# A nanobody against a helical patch of a polyketide synthase

An exposed phenylalanine, with a glutamate as its neighbor, marks the site examined here on a polyketide synthase from Mycobacteriales. Around it, helices and loops present small hydrophobic side chains, serines and charged residues.

Target sequence: MFKRRRAEGGRPPLTAAVLHGWLVEQIAERVNCSPADIDSAQPFENYGLDSRAAVQLSGKLEKLVEQRLSPAILFEYQTIDDLTVHLADRLQLSAR

Starting nanobody sequence: EVQLVESGGGLVQAGGSLRLSCVASGIISSNSFLAWYRQPPGNERDWVATIRRDRTYYADSVKGRFTVSRDNAKNTLYLQMNSLEPEDTATYYCWDEYRDIWGQGTLVTVSS

Folding the sequences together gives this model.
Amino acid sequence: MFKRRRAEGGRPPLTAAVLHGWLVEQIAERVNCSPADIDSAQPFENYGLDSRAAVQLSGKLEKLVEQRLSPAILFEYQTIDDLTVHLADRLQLSAR
Amino acid sequence: EVQLVESGGGLVQAGGSLRLSCVASGIISSNSFLAWYRQPPGNERDWVATIRRDRTYYADSVKGRFTVSRDNAKNTLYLQMNSLEPEDTATYYCWDEYRDIWGQGTLVTVSS
């Protein structure tokens, strides 16, 4: 995918849609299935997310959102949908 | 300017208990994820437990043995560690996510 500078010459800003798609891809990779097979409303626990996996995923998420995050965030916001809503609000992300 | 100071570590036999404290020099937000991490000798820092408001979260390896709690009036985070195993040997650190600040750590050694 071609990366575009922001209007001021930066990279494209993170959006709620990009975050949501990214989370879907991460879960699909962990369970070795197509992203199309991920139900974003299912709890992470149903995809076998144990505490070690939560630490790994939150570490990747930290790099994406450029903030320190507790692994506990994945247990408090238990689905891709809930976590996306929370982070979009916390980071003031646009919907698209 | 807020600082975190851990205490309560020491040498304990397997099966024993310890209670760690983490005292903050200032007020800690109730909305912060306050956490315990541990670093076993020669290994990376591992997540142990987190408390936010009234909810607690635990790494699988400590569930049922460790309890995290807080006393807001004392600006103190606690970790009650029961049924200790040699694998629990580590330096334990507290962390305030909101300010992204760490304590200096307190060493726990569990002998067999």

All structures and outcomes are computed, and none has been checked by experiment. Numbering runs sequentially along each chain and follows no antibody scheme. Every edit is in the binder, and each mutant is compared with the running best, initially the starting design.

## CDR1 and the end of CDR2

The Phe33→Met mutant's predicted grip on the target is looser than before. In CDR1, Phe33 rests against target Ser70, Ala72, Ile73 and Glu76, whereas methionine reaches only Ile73. Binder Tyr57 also loses its hydrogen bond to Glu76. A flexible chain apparently covers this surface less well than a broad ring.

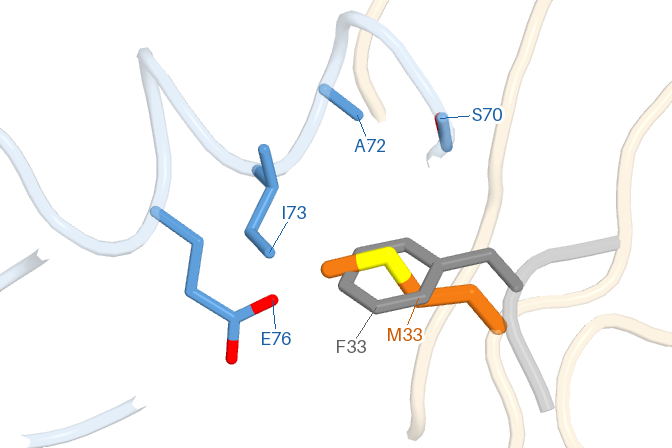
Phe33→Met, with the old side chain gray, the new one orange, and target Ser70, Ala72, Ile73 and Glu76 blue. In every panel, a dashed line is a polar contact in that particular model; the text counts only contacts that most of the models share.

Ala59→Asp/Tyr98→Ser is predicted to favor binding, and both edits enter the running best. In CDR2, Ala59 only grazes target Ser51, while aspartate forms a hydrogen bond with it. Position 98 in CDR3 has no lasting target contact in either form. The new bond may contribute, but neither edit can be credited alone.

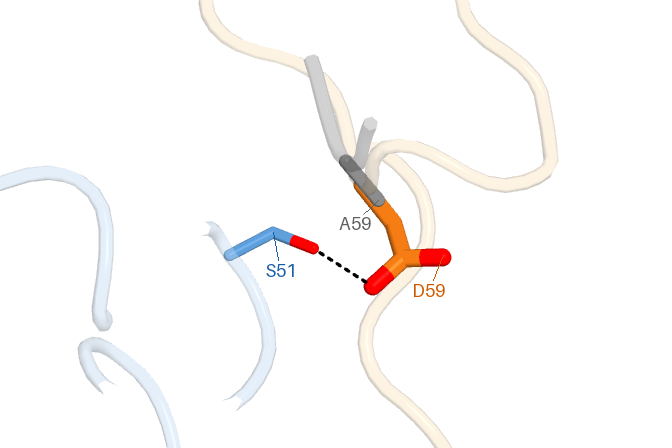
Ala59→Asp beside target Ser51.

For the binder carrying Phe33→Ser, modelled association is strongly disfavored relative to the running best. Serine keeps none of the ring's packing, and hydrogen bonds vanish from binder Tyr57 to target Glu76 and from binder Glu97 to the target's Ser70 backbone. New packing by binder Trp47 and Trp102 evidently does not compensate.

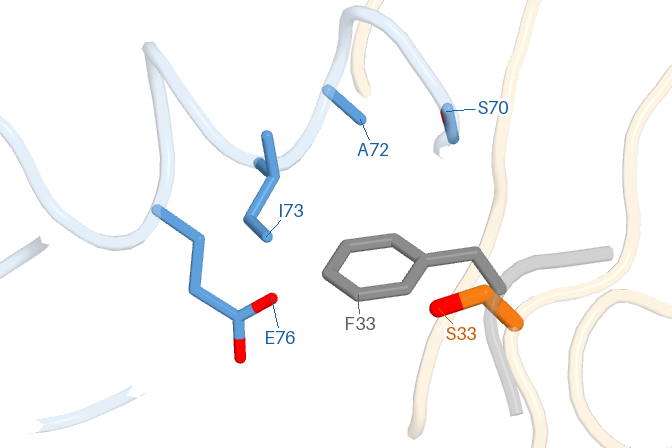
Phe33→Ser with target Ser70, Ala72, Ile73 and Glu76.

## Polar and aromatic contacts across the loops

With Thr50→Ile/Arg52→Gln, predicted binding deteriorates sharply. In CDR2, Thr50 hydrogen-bonds to target Ser70 and touches Ala72, while binder Arg52 forms a salt bridge with target Glu76 and a hydrogen bond with Tyr77. The mutant cannot be placed reliably on the target. The missing hydroxyl, the added bulk or the lost charge could each be responsible.

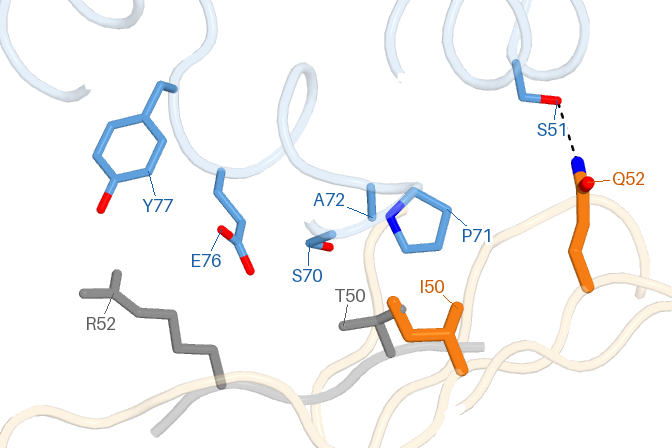
Thr50→Ile/Arg52→Gln near target Ser70, Ala72, Glu76 and Tyr77.

The Asp100→Ile mutant's computed grip is far looser. Asp100 in CDR3 lies against target Arg68, and the mutant yields no dependable bound structure. An acidic side chain plausibly suits this positively charged neighbor better than a hydrocarbon does.

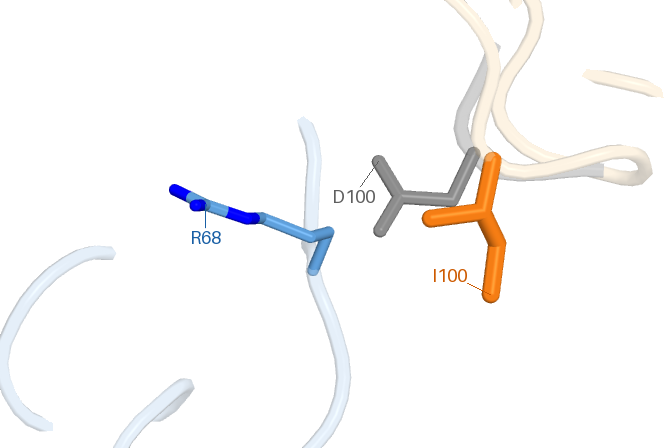
Asp100→Ile, laid onto the earlier design's pose, beside target Arg68.

Phe33→Asn/Asp59→Leu is predicted to disfavor binding strongly. The edits remove both the ring over target Ala72 and Ile73 and a hydrogen-bonding partner for target Ser51, and the mutant's orientation is uncertain. Earlier results at position 33 make the ring a likely cause, although leucine's share is unknown.

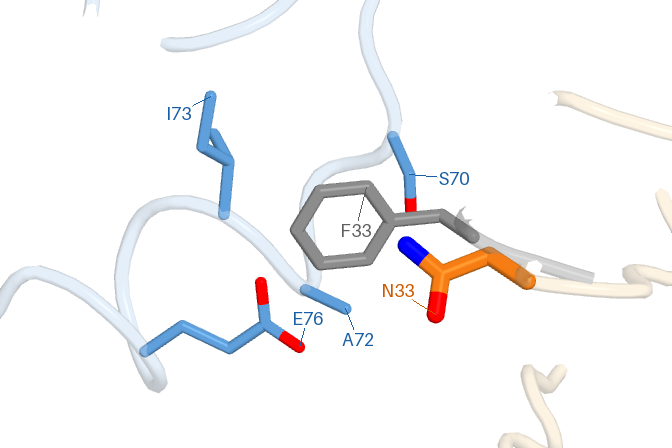
Phe33→Asn with target Ser70, Ala72, Ile73 and Glu76.

For Tyr57→Arg, modelled association falls far below that of the running best. Tyr57 in CDR2 packs against target Ala72, Phe75 and Glu76 and hydrogen-bonds to the glutamate. Arginine could in principle pair with that acid, yet no credible arrangement emerges, suggesting that charge cannot replace the aromatic fit.

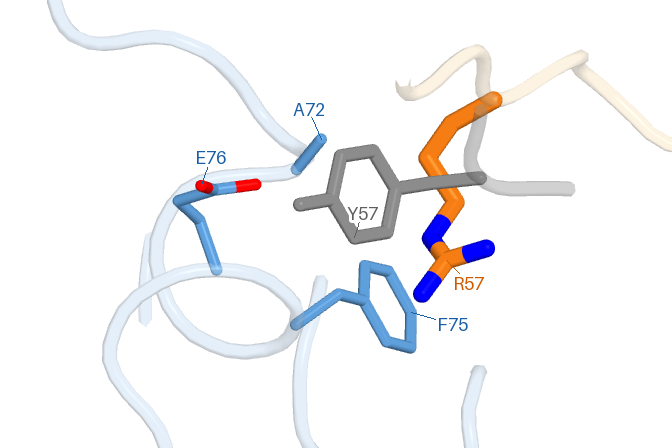
Tyr57→Arg facing target Ala72, Phe75 and Glu76.

With Asp59→His, predicted binding holds steady, and aspartate stays. Histidine leans on target Ser51 without the hydrogen bond, and binder Trp47 loses contact with target Phe75. That hydrogen bond therefore seems dispensable.

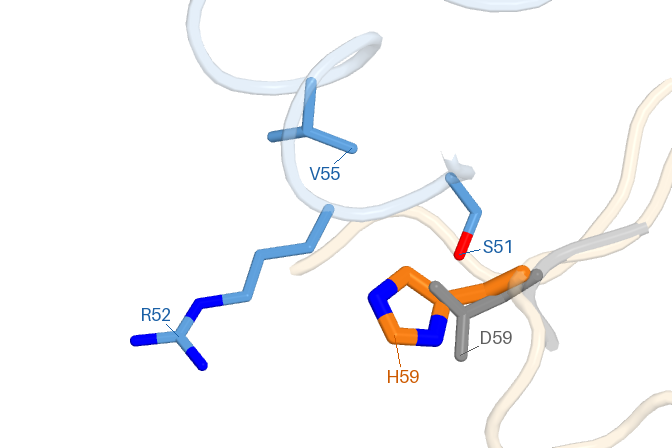
Asp59→His near target Ser51, Arg52 and Val55.

The Glu97→Ser mutant's expected grip is much looser. Glu97 in CDR3 spans two target features, hydrogen-bonding to the Ser70 backbone and forming a salt bridge with Arg90. The mutant's placement is unresolved, but short, neutral serine is unlikely to fill both roles.

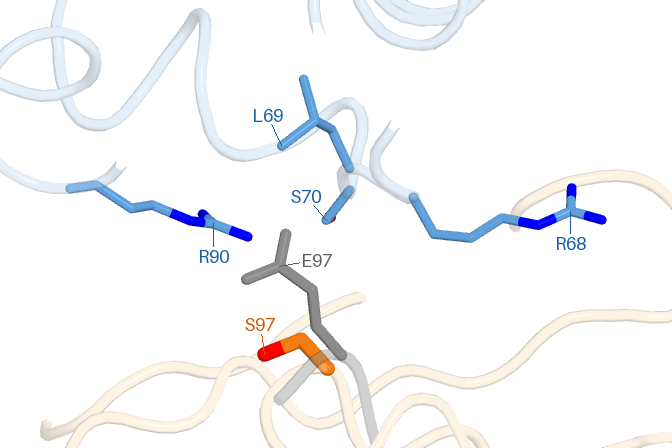
Glu97→Ser, laid onto the earlier pose, with target Arg68, Leu69, Ser70 and Arg90.

Glu97→Phe likewise strongly disfavors predicted binding, leaving no trustworthy model of the complex. Phenylalanine has ample size but no polar group for the target's Ser70 backbone or Arg90, which points to a need for the carboxylate.

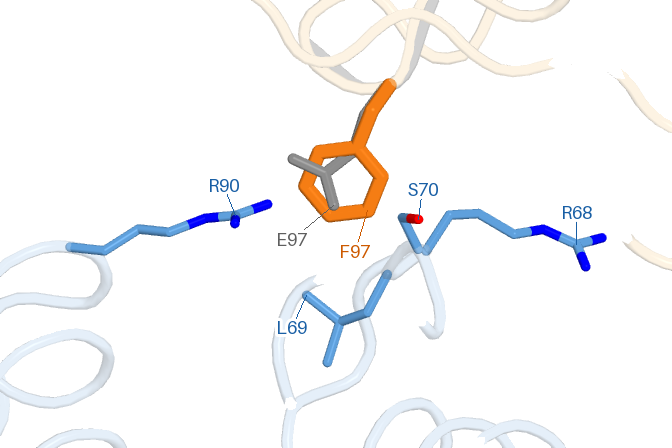
Glu97→Phe, laid onto the earlier pose, with target Arg68, Leu69, Ser70 and Arg90.

## The margins of the interface

For the binder carrying Leu34→Thr, modelled association is favored over the running best, and the edit is carried forward. Neither residue at this CDR1 position keeps contact with the target, so the contacts do not explain the gain. An indirect effect on neighboring binder Phe33 is one possibility.

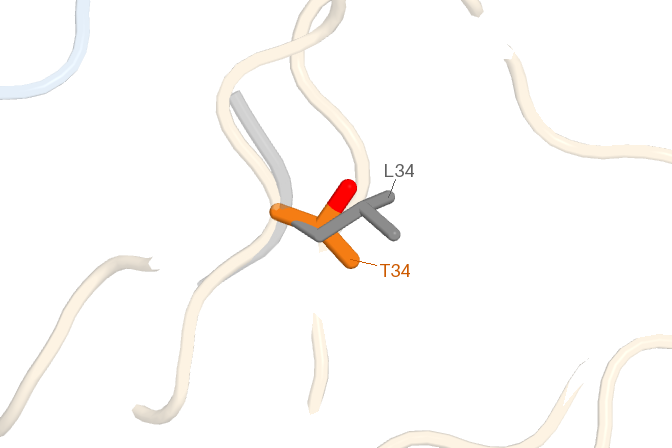
Leu34→Thr, with no target residue close enough to draw.

With Asp59→Glu, predicted binding is essentially unchanged, and aspartate again stays. The longer acid merely brushes target Ser51 and gives up the hydrogen bond. As with histidine, losing that bond has no evident cost.

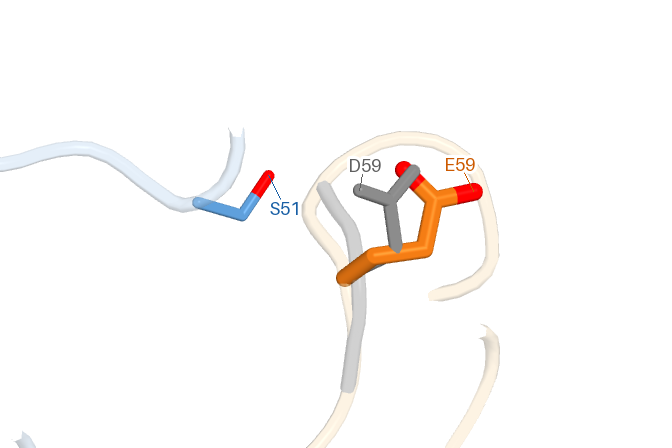
Asp59→Glu beside target Ser51.

The Arg53→Pro/Arg99→Val mutant's computed grip is far looser. Neither position, in CDR2 and CDR3 respectively, steadily engages the target before or after. Elsewhere, binder Phe33 loses target Ile73, and binder Trp95 and Glu97 lose target Leu69, while binder Asp100 and Trp102 gain interactions with target Arg68. The pattern suggests a shifted interface.

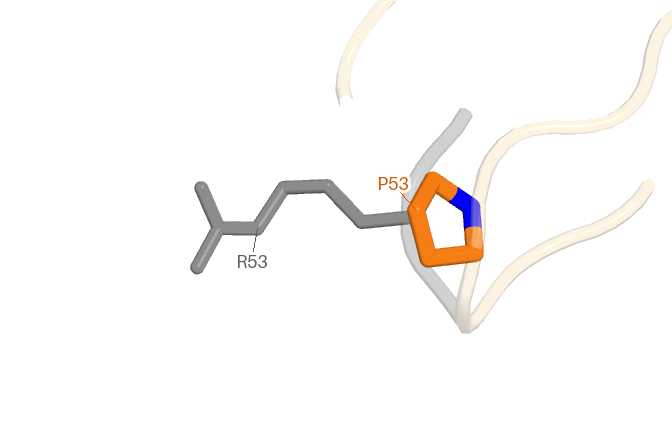
Arg53→Pro, with no target residue within drawing range.

Arg53→Pro alone is predicted to disfavor binding strongly, so a large loss does not require the valine. Position 53 still makes no stable contact, but binder Phe33 comes away from target Ser70, Ala72 and Ile73. New contacts with target Pro71 and Arg68 do not offset this. Proline restricts the backbone and may distort CDR2 enough to unseat the ring.

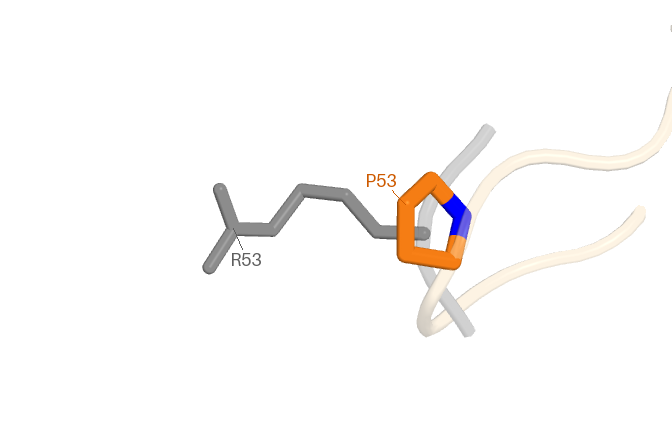
Arg53→Pro in close-up, with no target residue near enough to show.

## Around the target's Arg68–Glu76 segment

For Ser30→Ile/Trp95→Leu, modelled association is disfavored relative to the running best. Position 30 in CDR1 has no persistent contact either way. Trp95 in CDR3 lies along target Arg68, Leu69 and Ser70, and the smaller leucine loses all of this packing, although binder Glu97 and Asp100 gain interactions with Arg68.

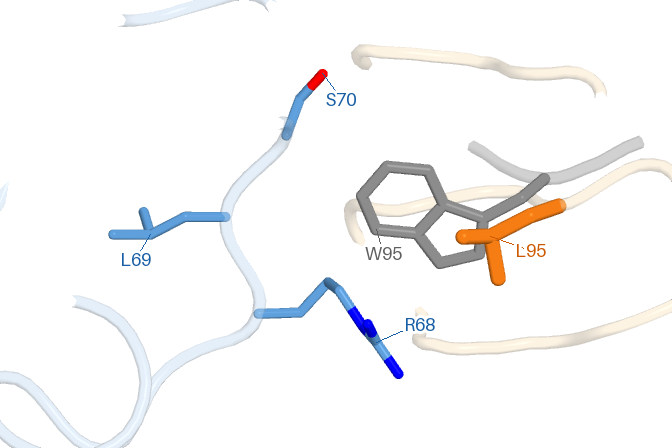
Trp95→Leu along target Arg68, Leu69 and Ser70.

With Ser30→Ile alone, predicted binding holds steady, and the edit is not kept. Neither side chain settles against the target. This implicates Trp95→Leu in the preceding loss, presumably because leucine cannot cover the target loop as the indole does.

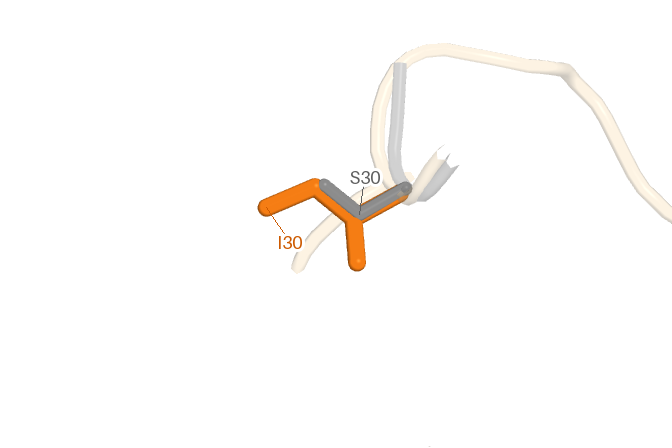
Ser30→Ile, with no target residue close enough to draw.

The Thr50→Gly mutant's expected grip is far looser. Glycine forfeits the hydrogen bond to target Ser70 and the packing against Ala72. Binder Phe33 trades target Ile73 for Pro71, binder Trp95 leaves target Leu69, and a salt bridge from binder Arg55 to target Glu76 breaks, though binder Asp100 gains one with target Arg68. Threonine appears to help keep the surrounding contacts in register.

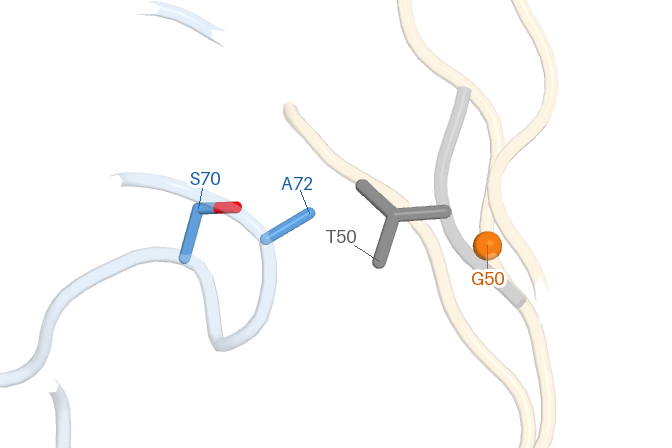
Thr50→Gly beside target Ser70 and Ala72.

Glu97→Asp disfavors predicted binding, though the drop is smaller than with serine or phenylalanine. Aspartate retains the salt bridge to target Arg90 but loses the Ser70 backbone bond and the packing against Leu69. Binder Asp100 also parts from target Arg68. Charge and reach both seem to matter.

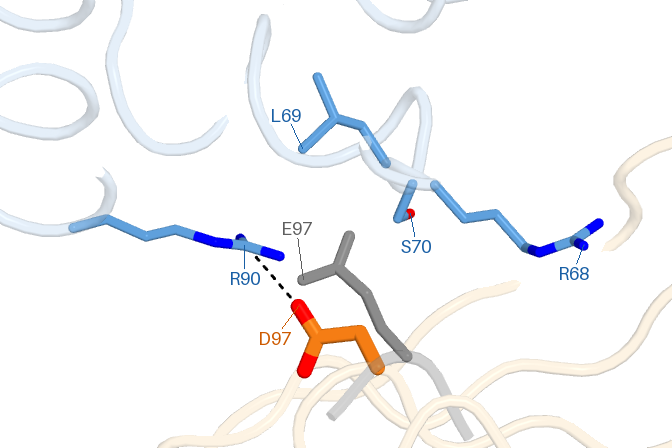
Glu97→Asp with target Arg68, Leu69, Ser70 and Arg90.

For Tyr57→Met, modelled association is strongly disfavored, and the bound geometry is uncertain. Methionine is hydrophobic but lacks tyrosine's ring against target Ala72 and Phe75 and its hydroxyl for Glu76. Arginine also lacks both, so their separate contributions remain unknown.

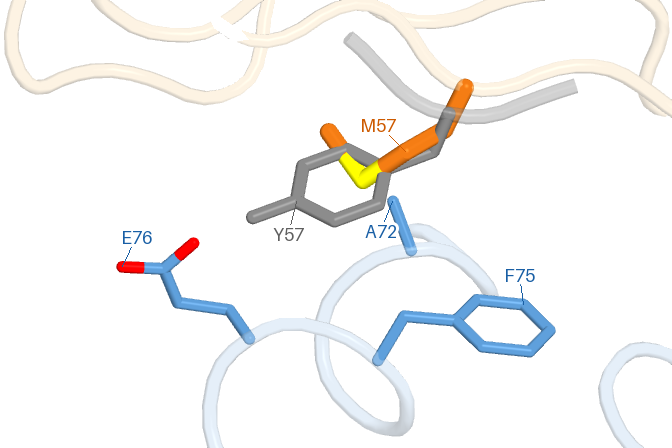
Tyr57→Met facing target Ala72, Phe75 and Glu76.

## The whole interface

The best design overall carries Leu34→Thr/Ala59→Asp/Tyr98→Ser. Its predicted binding is far better than that of the starting design, with moderate confidence in the modelled interface.

Final sequence: EVQLVESGGGLVQAGGSLRLSCVASGIISSNSFTAWYRQPPGNERDWVATIRRDRTYYDDSVKGRFTVSRDNAKNTLYLQMNSLEPEDTATYYCWDESRDIWGQGTLVTVSS

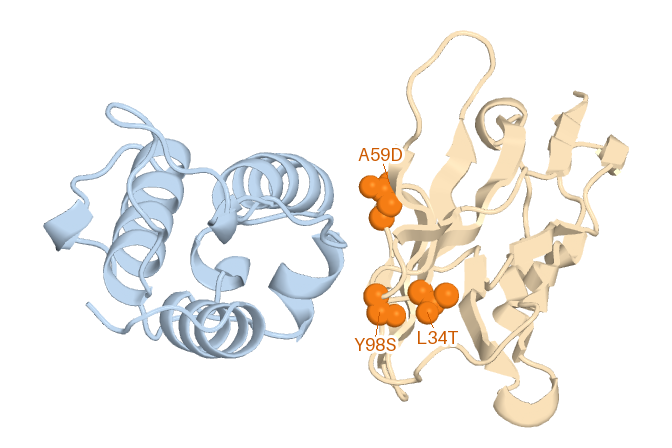
The final complex, with the target pale blue, the binder pale orange and side chains that differ from the start as orange spheres.

The predictions favor aromatic cover over the target's Arg68–Glu76 segment. Binder Phe33 lies over Ala72 and Ile73, binder Tyr57 against Phe75 and Glu76, and binder Trp95 along the loop ending at Ser70. Among polar binder residues, they favor threonine at 50 for target Ser70, the full length of glutamate at 97 for the Ser70 backbone and Arg90, and aspartate at 100 beside Arg68.

Other modelled contacts are never tested in isolation. Binder Arg52 and Arg55 pair with target Glu76, framework Trp47 covers target Val55, Pro71 and Phe75, and framework Asp60 hydrogen-bonds to target Ser51 despite the like charge of target Asp50 nearby.

The predicted gains come from the margins, with threonine at binder position 34 and the combination of Asp59 and Ser98; position 59 also accepts histidine or glutamate. The predictions argue against replacing the binder's contacting rings with nonaromatic side chains, stripping Thr50, shortening Glu97, removing the acid at 97 or 100, or placing proline at 53, even though that position makes no steady contact of its own.